Side-chain replacements in a nanobody designed against an acetyltransferase

A glutamate on a strand of the target acetyltransferase marked the binding site, its carboxylate lying among a phenylalanine, a histidine and several valines. The structures and all effects on binding described here were computed, so they are plausible estimates rather than measurements.

Target sequence: MTESPAPRTTTVTVTDEGDRFEARTDDGVVAGFAAYVREPGKVIFTHTEVDPAFEGKGIGSALAAGALDQVRASGERVVPLCPFIRAYIERHPDYEDLTRR

Starting nanobody: QVQLVETGGGLVQPGGSLRLSCTASGFKFRFELMNWVRQAPGKGLEWLSGITGLTGTTYYADSVKGRFTISRDNAKNTLYLQMNSLQPDDTAVYFCAKSLFYSSGISDLELLDIWGQGTQVTVSS

This is the structural model for those sequences.
Amino acid sequence: MTESPAPRTTTVTVTDEGDRFEARTDDGVVAGFAAYVREPGKVIFTHTEVDPAFEGKGIGSALAAGALDQVRASGERVVPLCPFIRAYIERHPDYEDLTRR
Amino acid sequence: QVQLVETGGGLVQPGGSLRLSCTASGFKFRFELMNWVRQAPGKGLEWLSGITGLTGTTYYADSVKGRFTISRDNAKNTLYLQMNSLQPDDTAVYFCAKSLFYSSGISDLELLDIWGQGTQVTVSS
Repeated sequence: MTESPAPRTTTVTVTDEGDRFEARTDDGVVAGFAAYVREPGKVIFTHTEVDPAFEGKGIGSALAAGALDQVRASGERVVPLCPFIRAYIERHPDYEDLTRR
Repeated sequence: QVQLVETGGGLVQPGGSLRLSCTASGFKFRFELMNWVRQAPGKGLEWLSGITGLTGTTYYADSVKGRFTISRDNAKNTLYLQMNSLQPDDTAVYFCAKSLFYSSGISDLELLDIWGQGTQVTVSS
């Protein structure tokens, strides 16, 4: 049994639902999503929401990282039309190569 | 299977209020951008209001801002429109509709892919 770390009590799993990535808590609650349109070779992120009840718990960052990691694994590129994903990539340059071809 | 059903329309006097409901089935309502649109007799479609899925961010056409309030109850898969201070030129068939996807054109009627059958609102003395 690990003791709970004081500042982080929410773990999410990021799953691709076919038209959005969802961040789902251990309790089964969808705490956020990143909507996209998929075209050949690329994922176009159009809109991102984090449920206000989960603000300040790192959900947005986990969602962005989980989504971008999965797009990288698939060999696709990213078009970050949504401001949230765009800002995340700006702060995490390791993902910048996904926006280039 | 995929269905939107509006209720709550009817006859109301000028200055009155009415609350419309729209019950959704067959899609994951809580993630979708939902809209109200109306069509007055002999007129085209007019987008009125929209609301985002989880954050509940609301948008209004200038014609109804301050008088109409959009809301949603994701647990009941239901969209609402509270209409206050109704006037005769609010007489129309009112539709709820789901956006095909989120885009910068929140009020873009061409992006509404699932529509209800509509409910008649008549404002008359």

Residues were numbered sequentially along each chain, without an antibody numbering scheme. At the start, the binder's CDR2 loop hydrogen-bonded to target Glu49, while binder Phe31 (CDR1), Leu54 (CDR2) and Tyr102 (CDR3) gathered around target Phe33. Each trial modified the best design so far, called the template, and was compared with it.

Trial 1 changed binder leucine 54 to phenylalanine and phenylalanine 101 to tyrosine, and scored below the template. Leu54 had rested against target Phe33, Glu49 and Asp51, and Phe101 in CDR3 against target Val37. A hydroxyl may have been unwelcome beside that valine, but the variant could not be placed reliably, and neither replacement was tested alone.

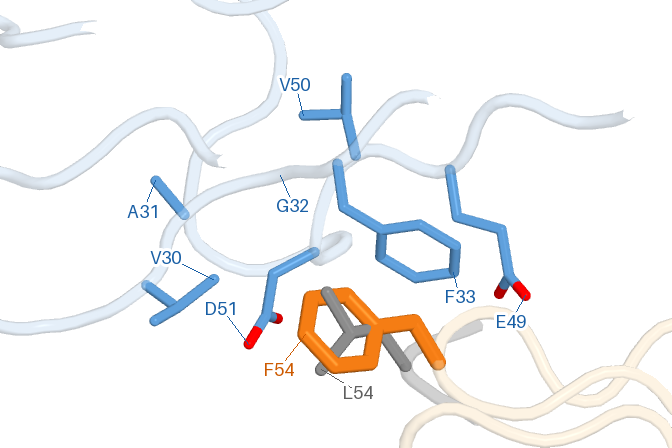
Leucine 54 to phenylalanine is shown near target Phe33, Glu49 and Asp51, with the old side chain gray, the new one orange and target residues blue. In every panel, a dashed line is a polar contact in that particular model; the discussion ignores those that don't recur across predictions.

In trial 2, changing binder threonine 55 to methionine and tyrosine 102 to glutamine was predicted to diminish binding. Both original side chains had hydrogen-bonded to target Glu49, and the tyrosine also lay against target Phe33 and His47. The new contacts were uncertain, but losing the hydroxyls and the ring offered a plausible explanation.

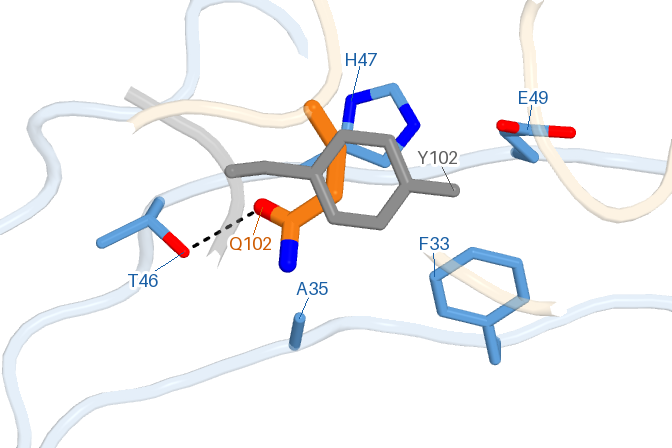
Tyrosine 102 to glutamine is shown with target Phe33, His47 and Glu49.

Trial 3 converted binder threonine 52 to arginine and leucine 54 to asparagine, and predicted affinity was lower. Thr52 in CDR2 had only grazed target His47 and Glu49. Arginine might have paired with that glutamate, but no dependable arrangement emerged. The polar asparagine was probably a poorer partner than leucine for target Phe33.

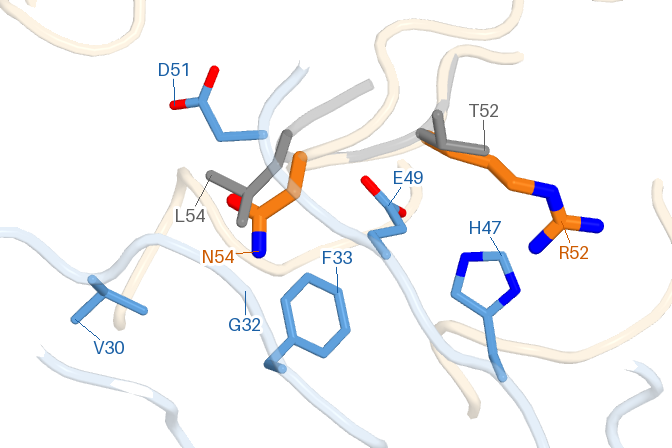
Threonine 52 to arginine and leucine 54 to asparagine are overlaid on the template pose near target Phe33, His47 and Glu49.

For trial 4, binder threonine 55 to serine with leucine 109 to isoleucine, the predicted effect was negative. Serine kept a hydroxyl but lacked the methyl group that may have helped Thr55 fit against target Glu49. Leu109 in CDR3 had made no consistent target contact, and without a trustworthy pose the cause remained open.

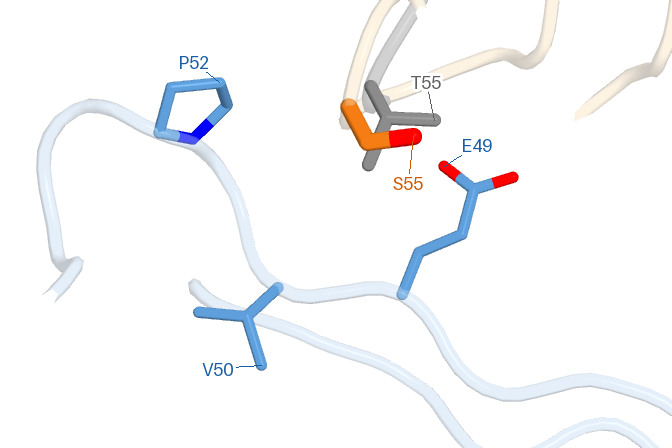
Threonine 55 to serine appears beside target Glu49, Val50 and Pro52.

Changing binder arginine 30 to serine and phenylalanine 101 to isoleucine in trial 5 gave a predicted loss. Arg30 in CDR1 had merely brushed target Val30. Isoleucine kept position 101 hydrophobic, but its branched shape may have covered target Val37 less well than a flat ring. Its placement was unresolved.

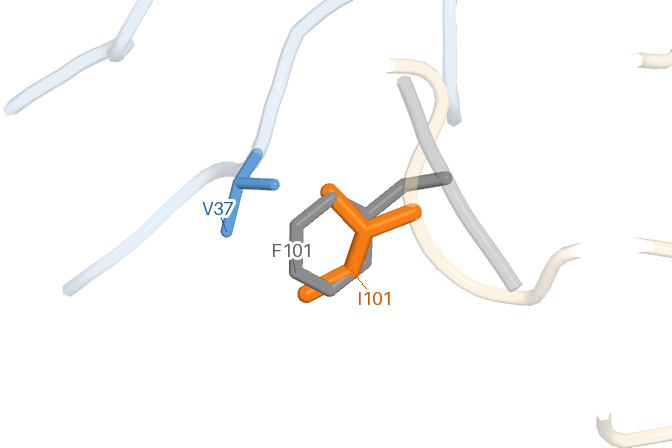
Phenylalanine 101 to isoleucine is drawn with target Val37.

Trial 6 changed binder lysine 28 to isoleucine and tyrosine 102 to glutamate, and scored far below the template. Lys28 in CDR1 had formed a salt bridge with target Glu17, although it also sat near the similarly charged target Arg20. Isoleucine could not make that bridge. No clear pose emerged, but glutamate would presumably have repelled target Glu49, to which the tyrosine had hydrogen-bonded.

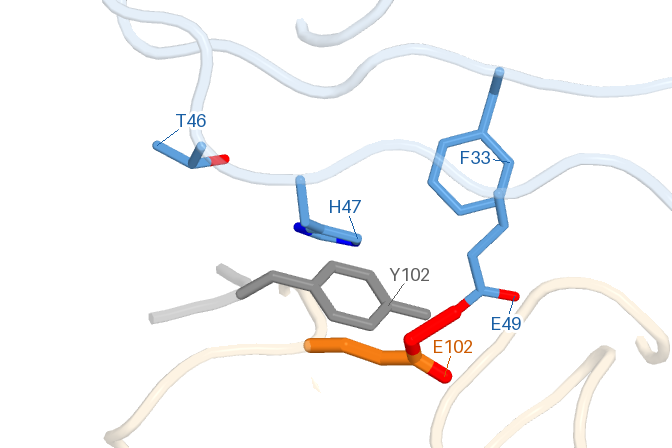
Tyrosine 102 to glutamate is shown among target Phe33, Thr46, His47 and Glu49.

In trial 7, binder threonine 52 to isoleucine and threonine 55 to methionine lowered predicted affinity. Both replacements took a hydroxyl from the neighborhood of target Glu49, including the one through which Thr55 had bonded to it. Nonpolar side chains probably served the carboxylate poorly, though their positions could not be established.

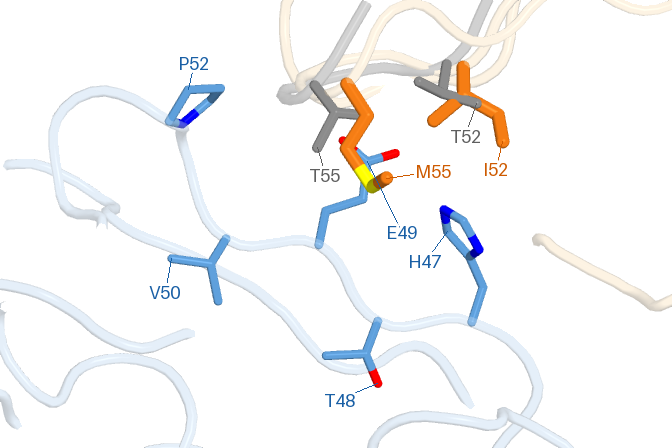
Threonine 52 to isoleucine and threonine 55 to methionine appear with target His47, Glu49 and Val50.

Trial 8 combined binder lysine 28 to leucine with leucine 54 to glutamate, for a large predicted loss. The charge that had paired with target Glu17 was removed, and an acid replaced a side chain lying against target Glu49 and Asp51. Repulsion was a reasonable inference, although there was no reliable structure to confirm it.

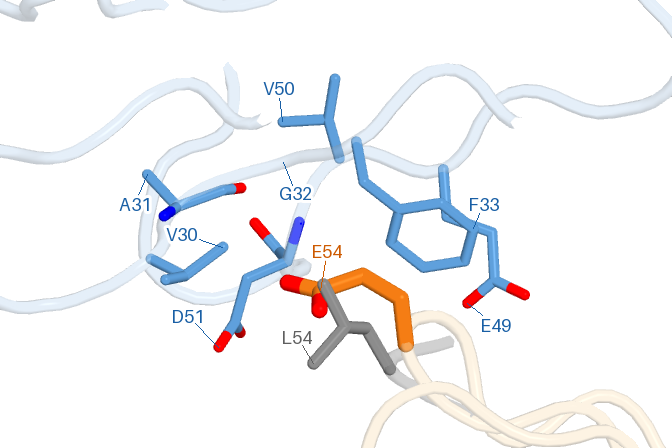
Leucine 54 to glutamate is superimposed on the template pose beside target Phe33, Glu49 and Asp51.

With binder threonine 52 to asparagine and leucine 54 to valine in trial 9, predicted affinity was much lower. Valine is shorter than leucine and branches closer to the backbone, so it may have fallen short of target Phe33. The variant's orientation was uncertain, and the light contacts of Thr52 revealed little about asparagine's contribution.

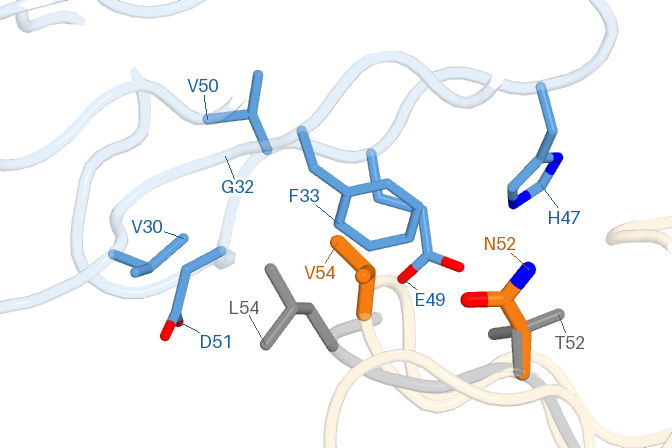
Threonine 52 to asparagine and leucine 54 to valine are laid onto the template pose near target Phe33, His47 and Glu49.

Trial 10 changed binder threonine 52 to isoleucine and threonine 55 to tyrosine, and the predicted effect was strongly negative. It differed from trial 7 only at position 55, so tyrosine fared worse there than methionine in this background. No firm pose was obtained, but a rigid ring may have crowded the loop's approach to target Glu49.

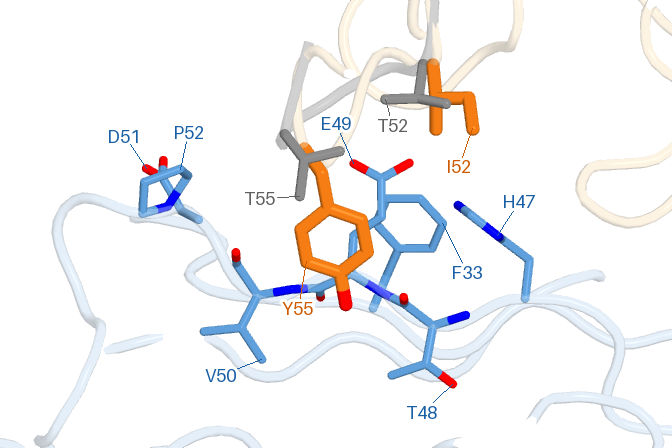
Threonine 52 to isoleucine and threonine 55 to tyrosine are overlaid on the template pose with target His47, Glu49 and Pro52.

In trial 11, binder threonine 52 to leucine and glycine 53 to glutamate were predicted to diminish binding sharply. Gly53 in CDR2 had made a backbone hydrogen bond to target Glu49, which Thr52 lightly touched. The new geometry was undetermined, but glutamate could have both restricted the backbone and brought like charges together.

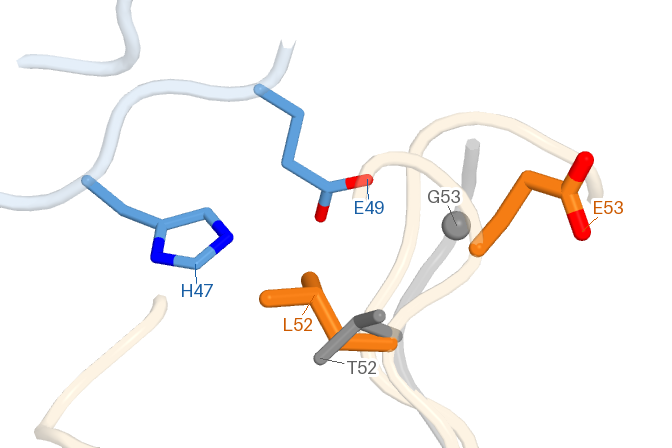
Threonine 52 to leucine and glycine 53 to glutamate are placed on the template pose beside target His47 and Glu49.

Trial 12, binder threonine 52 to tyrosine with leucine 54 to alanine, scored far below the template. Alanine lacked most of the surface that leucine had presented to target Phe33, Glu49 and Asp51, while tyrosine added bulk near target His47. Either could have contributed, and the variant had no well-defined pose to distinguish them.

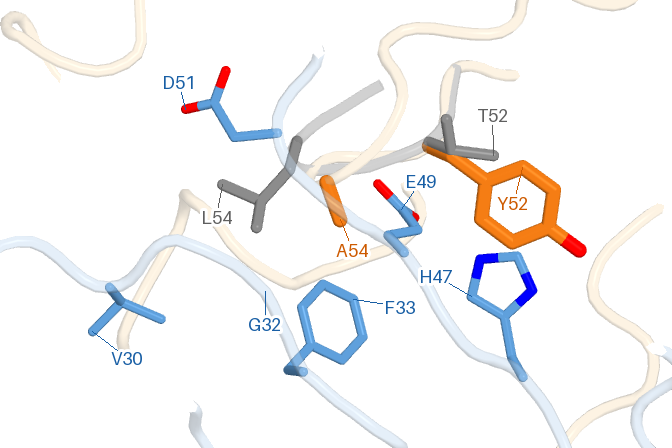
Threonine 52 to tyrosine and leucine 54 to alanine are superimposed on the template pose near target Phe33, His47 and Glu49.

Changing binder phenylalanine 31 to serine and leucine 54 to valine in trial 13 produced a large predicted loss. Phe31 had spanned target Arg20, Glu22, Val30 and Phe33, a surface too broad for serine to cover. Shrinking both side chains probably left target Phe33 poorly enclosed, although the new contacts could not be assigned.

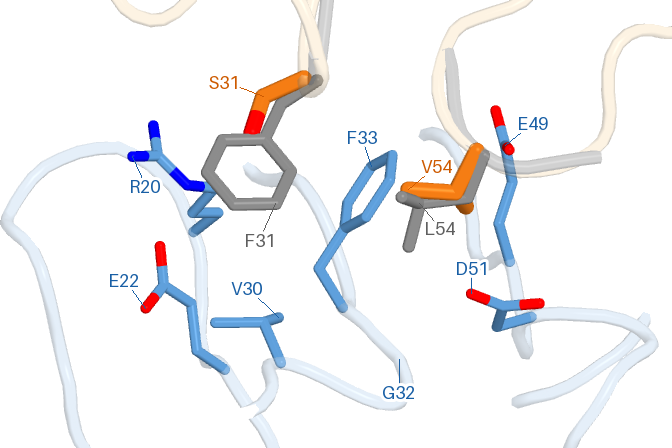
Phenylalanine 31 to serine and leucine 54 to valine are laid onto the template pose with target Arg20, Glu22, Val30 and Phe33.

Trial 14 changed binder lysine 28 to tryptophan and tyrosine 102 to histidine, and predicted affinity was lower. Tryptophan could not form the salt bridge to target Glu17. Histidine retained a ring, but was perhaps too short to contact target Phe33 and His47 while also reaching Glu49. The binding arrangement remained uncertain.

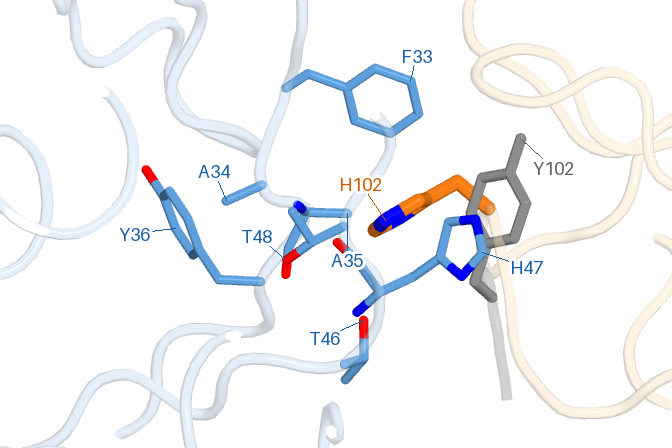
Tyrosine 102 to histidine is overlaid on the template pose near target Phe33, Thr46 and His47.

In trial 15, binder threonine 55 to glutamine and glutamate 110 to glycine were predicted to boost binding. Gln55 kept the packing and backbone hydrogen bond to target Glu49, but traded threonine's side-chain bond to that residue for one to the backbone of target Val50, plausibly through its longer reach. Binder Thr52 gained a hydrogen bond to target Glu49, while binder Gly53 lost its own. Position 110 in CDR3 had no consistent target contact before or after, though removing an acid or loosening the loop could also have helped. Both replacements were carried into the new template.

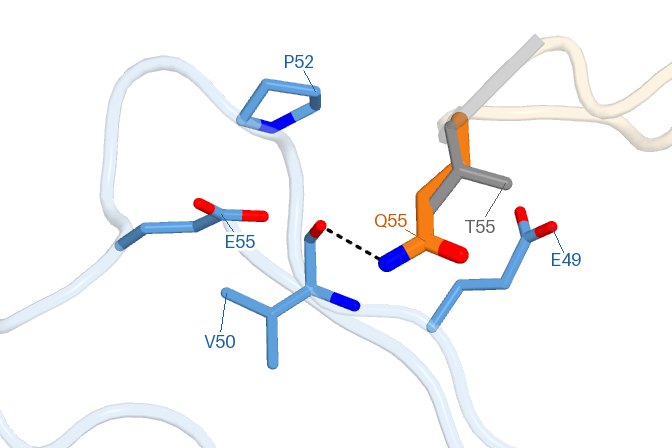
Threonine 55 to glutamine is shown with target Glu49, Val50, Pro52 and Glu55.

For trial 16, binder leucine 54 to tyrosine with tyrosine 102 to leucine, the predicted effect was strongly negative. In this template, Leu54 lay against target Gly32 and Phe33, while Tyr102 met target Phe33 and His47 and made a backbone hydrogen bond to target Thr46. Leucine may have matched those rings poorly, and tyrosine's hydroxyl may not have suited position 54. No dependable pose separated these possibilities.

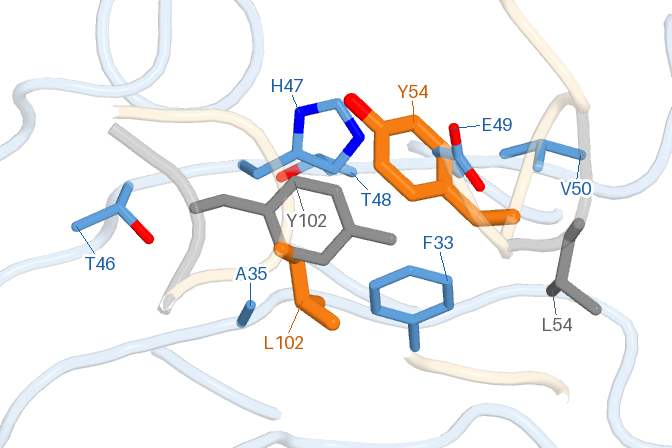
Leucine 54 to tyrosine and tyrosine 102 to leucine are placed on the template pose near target Phe33, His47 and Glu49.

Trial 17 changed binder leucine 54 to phenylalanine and glycine 56 to lysine, and scored above the template. Phe54 kept leucine's backbone hydrogen bond to target Glu49 and its contacts with target Gly32 and Phe33, and extended the packing to target Val30, Glu49 and Asp51. Lys56 in CDR2 only skimmed target Glu49, though its charge may have suited this acidic patch. Binder Gly53 regained its backbone bond to that glutamate, and binder Lys28 no longer lay near the like charge of target Arg24.

The same phenylalanine had been part of a predicted loss in trial 1, so the accompanying replacement or the altered template evidently mattered. Neither Phe54 nor Lys56 could be credited alone, and both entered the template.

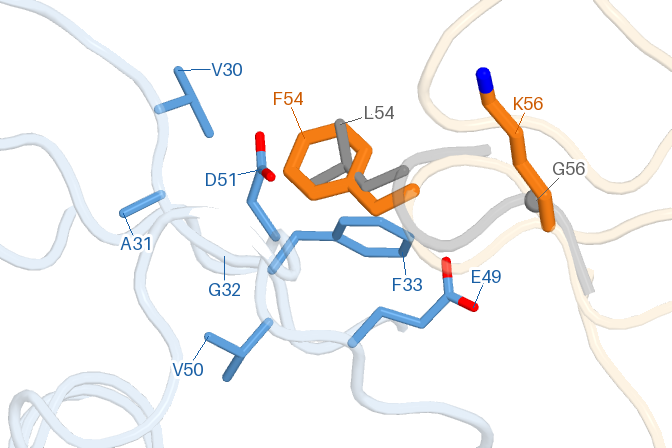
Leucine 54 to phenylalanine and glycine 56 to lysine appear with target Val30, Gly32, Phe33, Glu49 and Asp51.

Trial 18 combined binder threonine 52 to asparagine with threonine 57 to arginine, and gave a large predicted loss. Thr52 had by now been hydrogen-bonded to target Glu49, whereas Thr57 in CDR2 made only glancing contact with it. Asparagine may have missed the geometry of that bond, or arginine may have disturbed the loop, but the variant could not be positioned reliably.

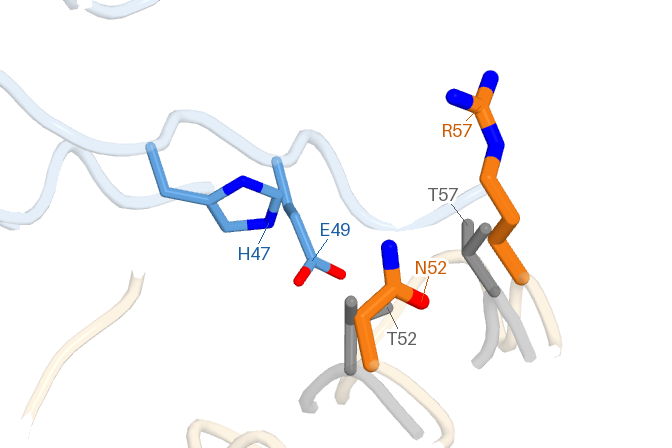
Threonine 52 to asparagine and threonine 57 to arginine are overlaid on the template pose beside target His47 and Glu49.

The best design overall came from trial 17 and carried leucine 54 to phenylalanine, threonine 55 to glutamine, glycine 56 to lysine and glutamate 110 to glycine. It scored far above the starting nanobody, and its interface was predicted with moderate confidence.

Final nanobody: QVQLVETGGGLVQPGGSLRLSCTASGFKFRFELMNWVRQAPGKGLEWLSGITGFQKTTYYADSVKGRFTISRDNAKNTLYLQMNSLQPDDTAVYFCAKSLFYSSGISDLGLLDIWGQGTQVTVSS

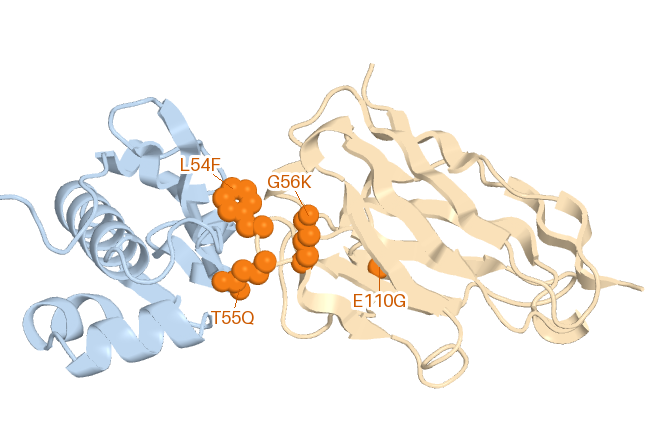
The whole final complex is shown with the target pale blue, the binder pale orange and the side chains that differ from the start as orange spheres.

The predictions favored a CDR2 loop that surrounded target Glu49 with hydrogen bonds, using a small hydroxyl side chain at binder position 52, glycine at 53 and the backbone of residues 53 to 55. The preferred loop also had a broad nonpolar ring at 54, an amide at 55 long enough to reach target Val50, and lysine at 56. Around it, they favored keeping the binder's aromatic residues: Phe31 over target Arg20, Glu22, Val30 and Phe33, Phe101 against target Val37, and Tyr102 against target Phe33 and His47.

Because replacements came in pairs, cautions about individual residues remained inferences. The predictions disfavored variants with acids at binder positions 53, 54 or 102, small or polar residues at 54, or methionine, serine or tyrosine at 55, as well as those that enlarged Thr52 or made Lys28 hydrophobic. Above all, they favored well-placed hydrogen-bond donors around target Glu49 and aromatic cover for target Phe33, with no added negative charge nearby.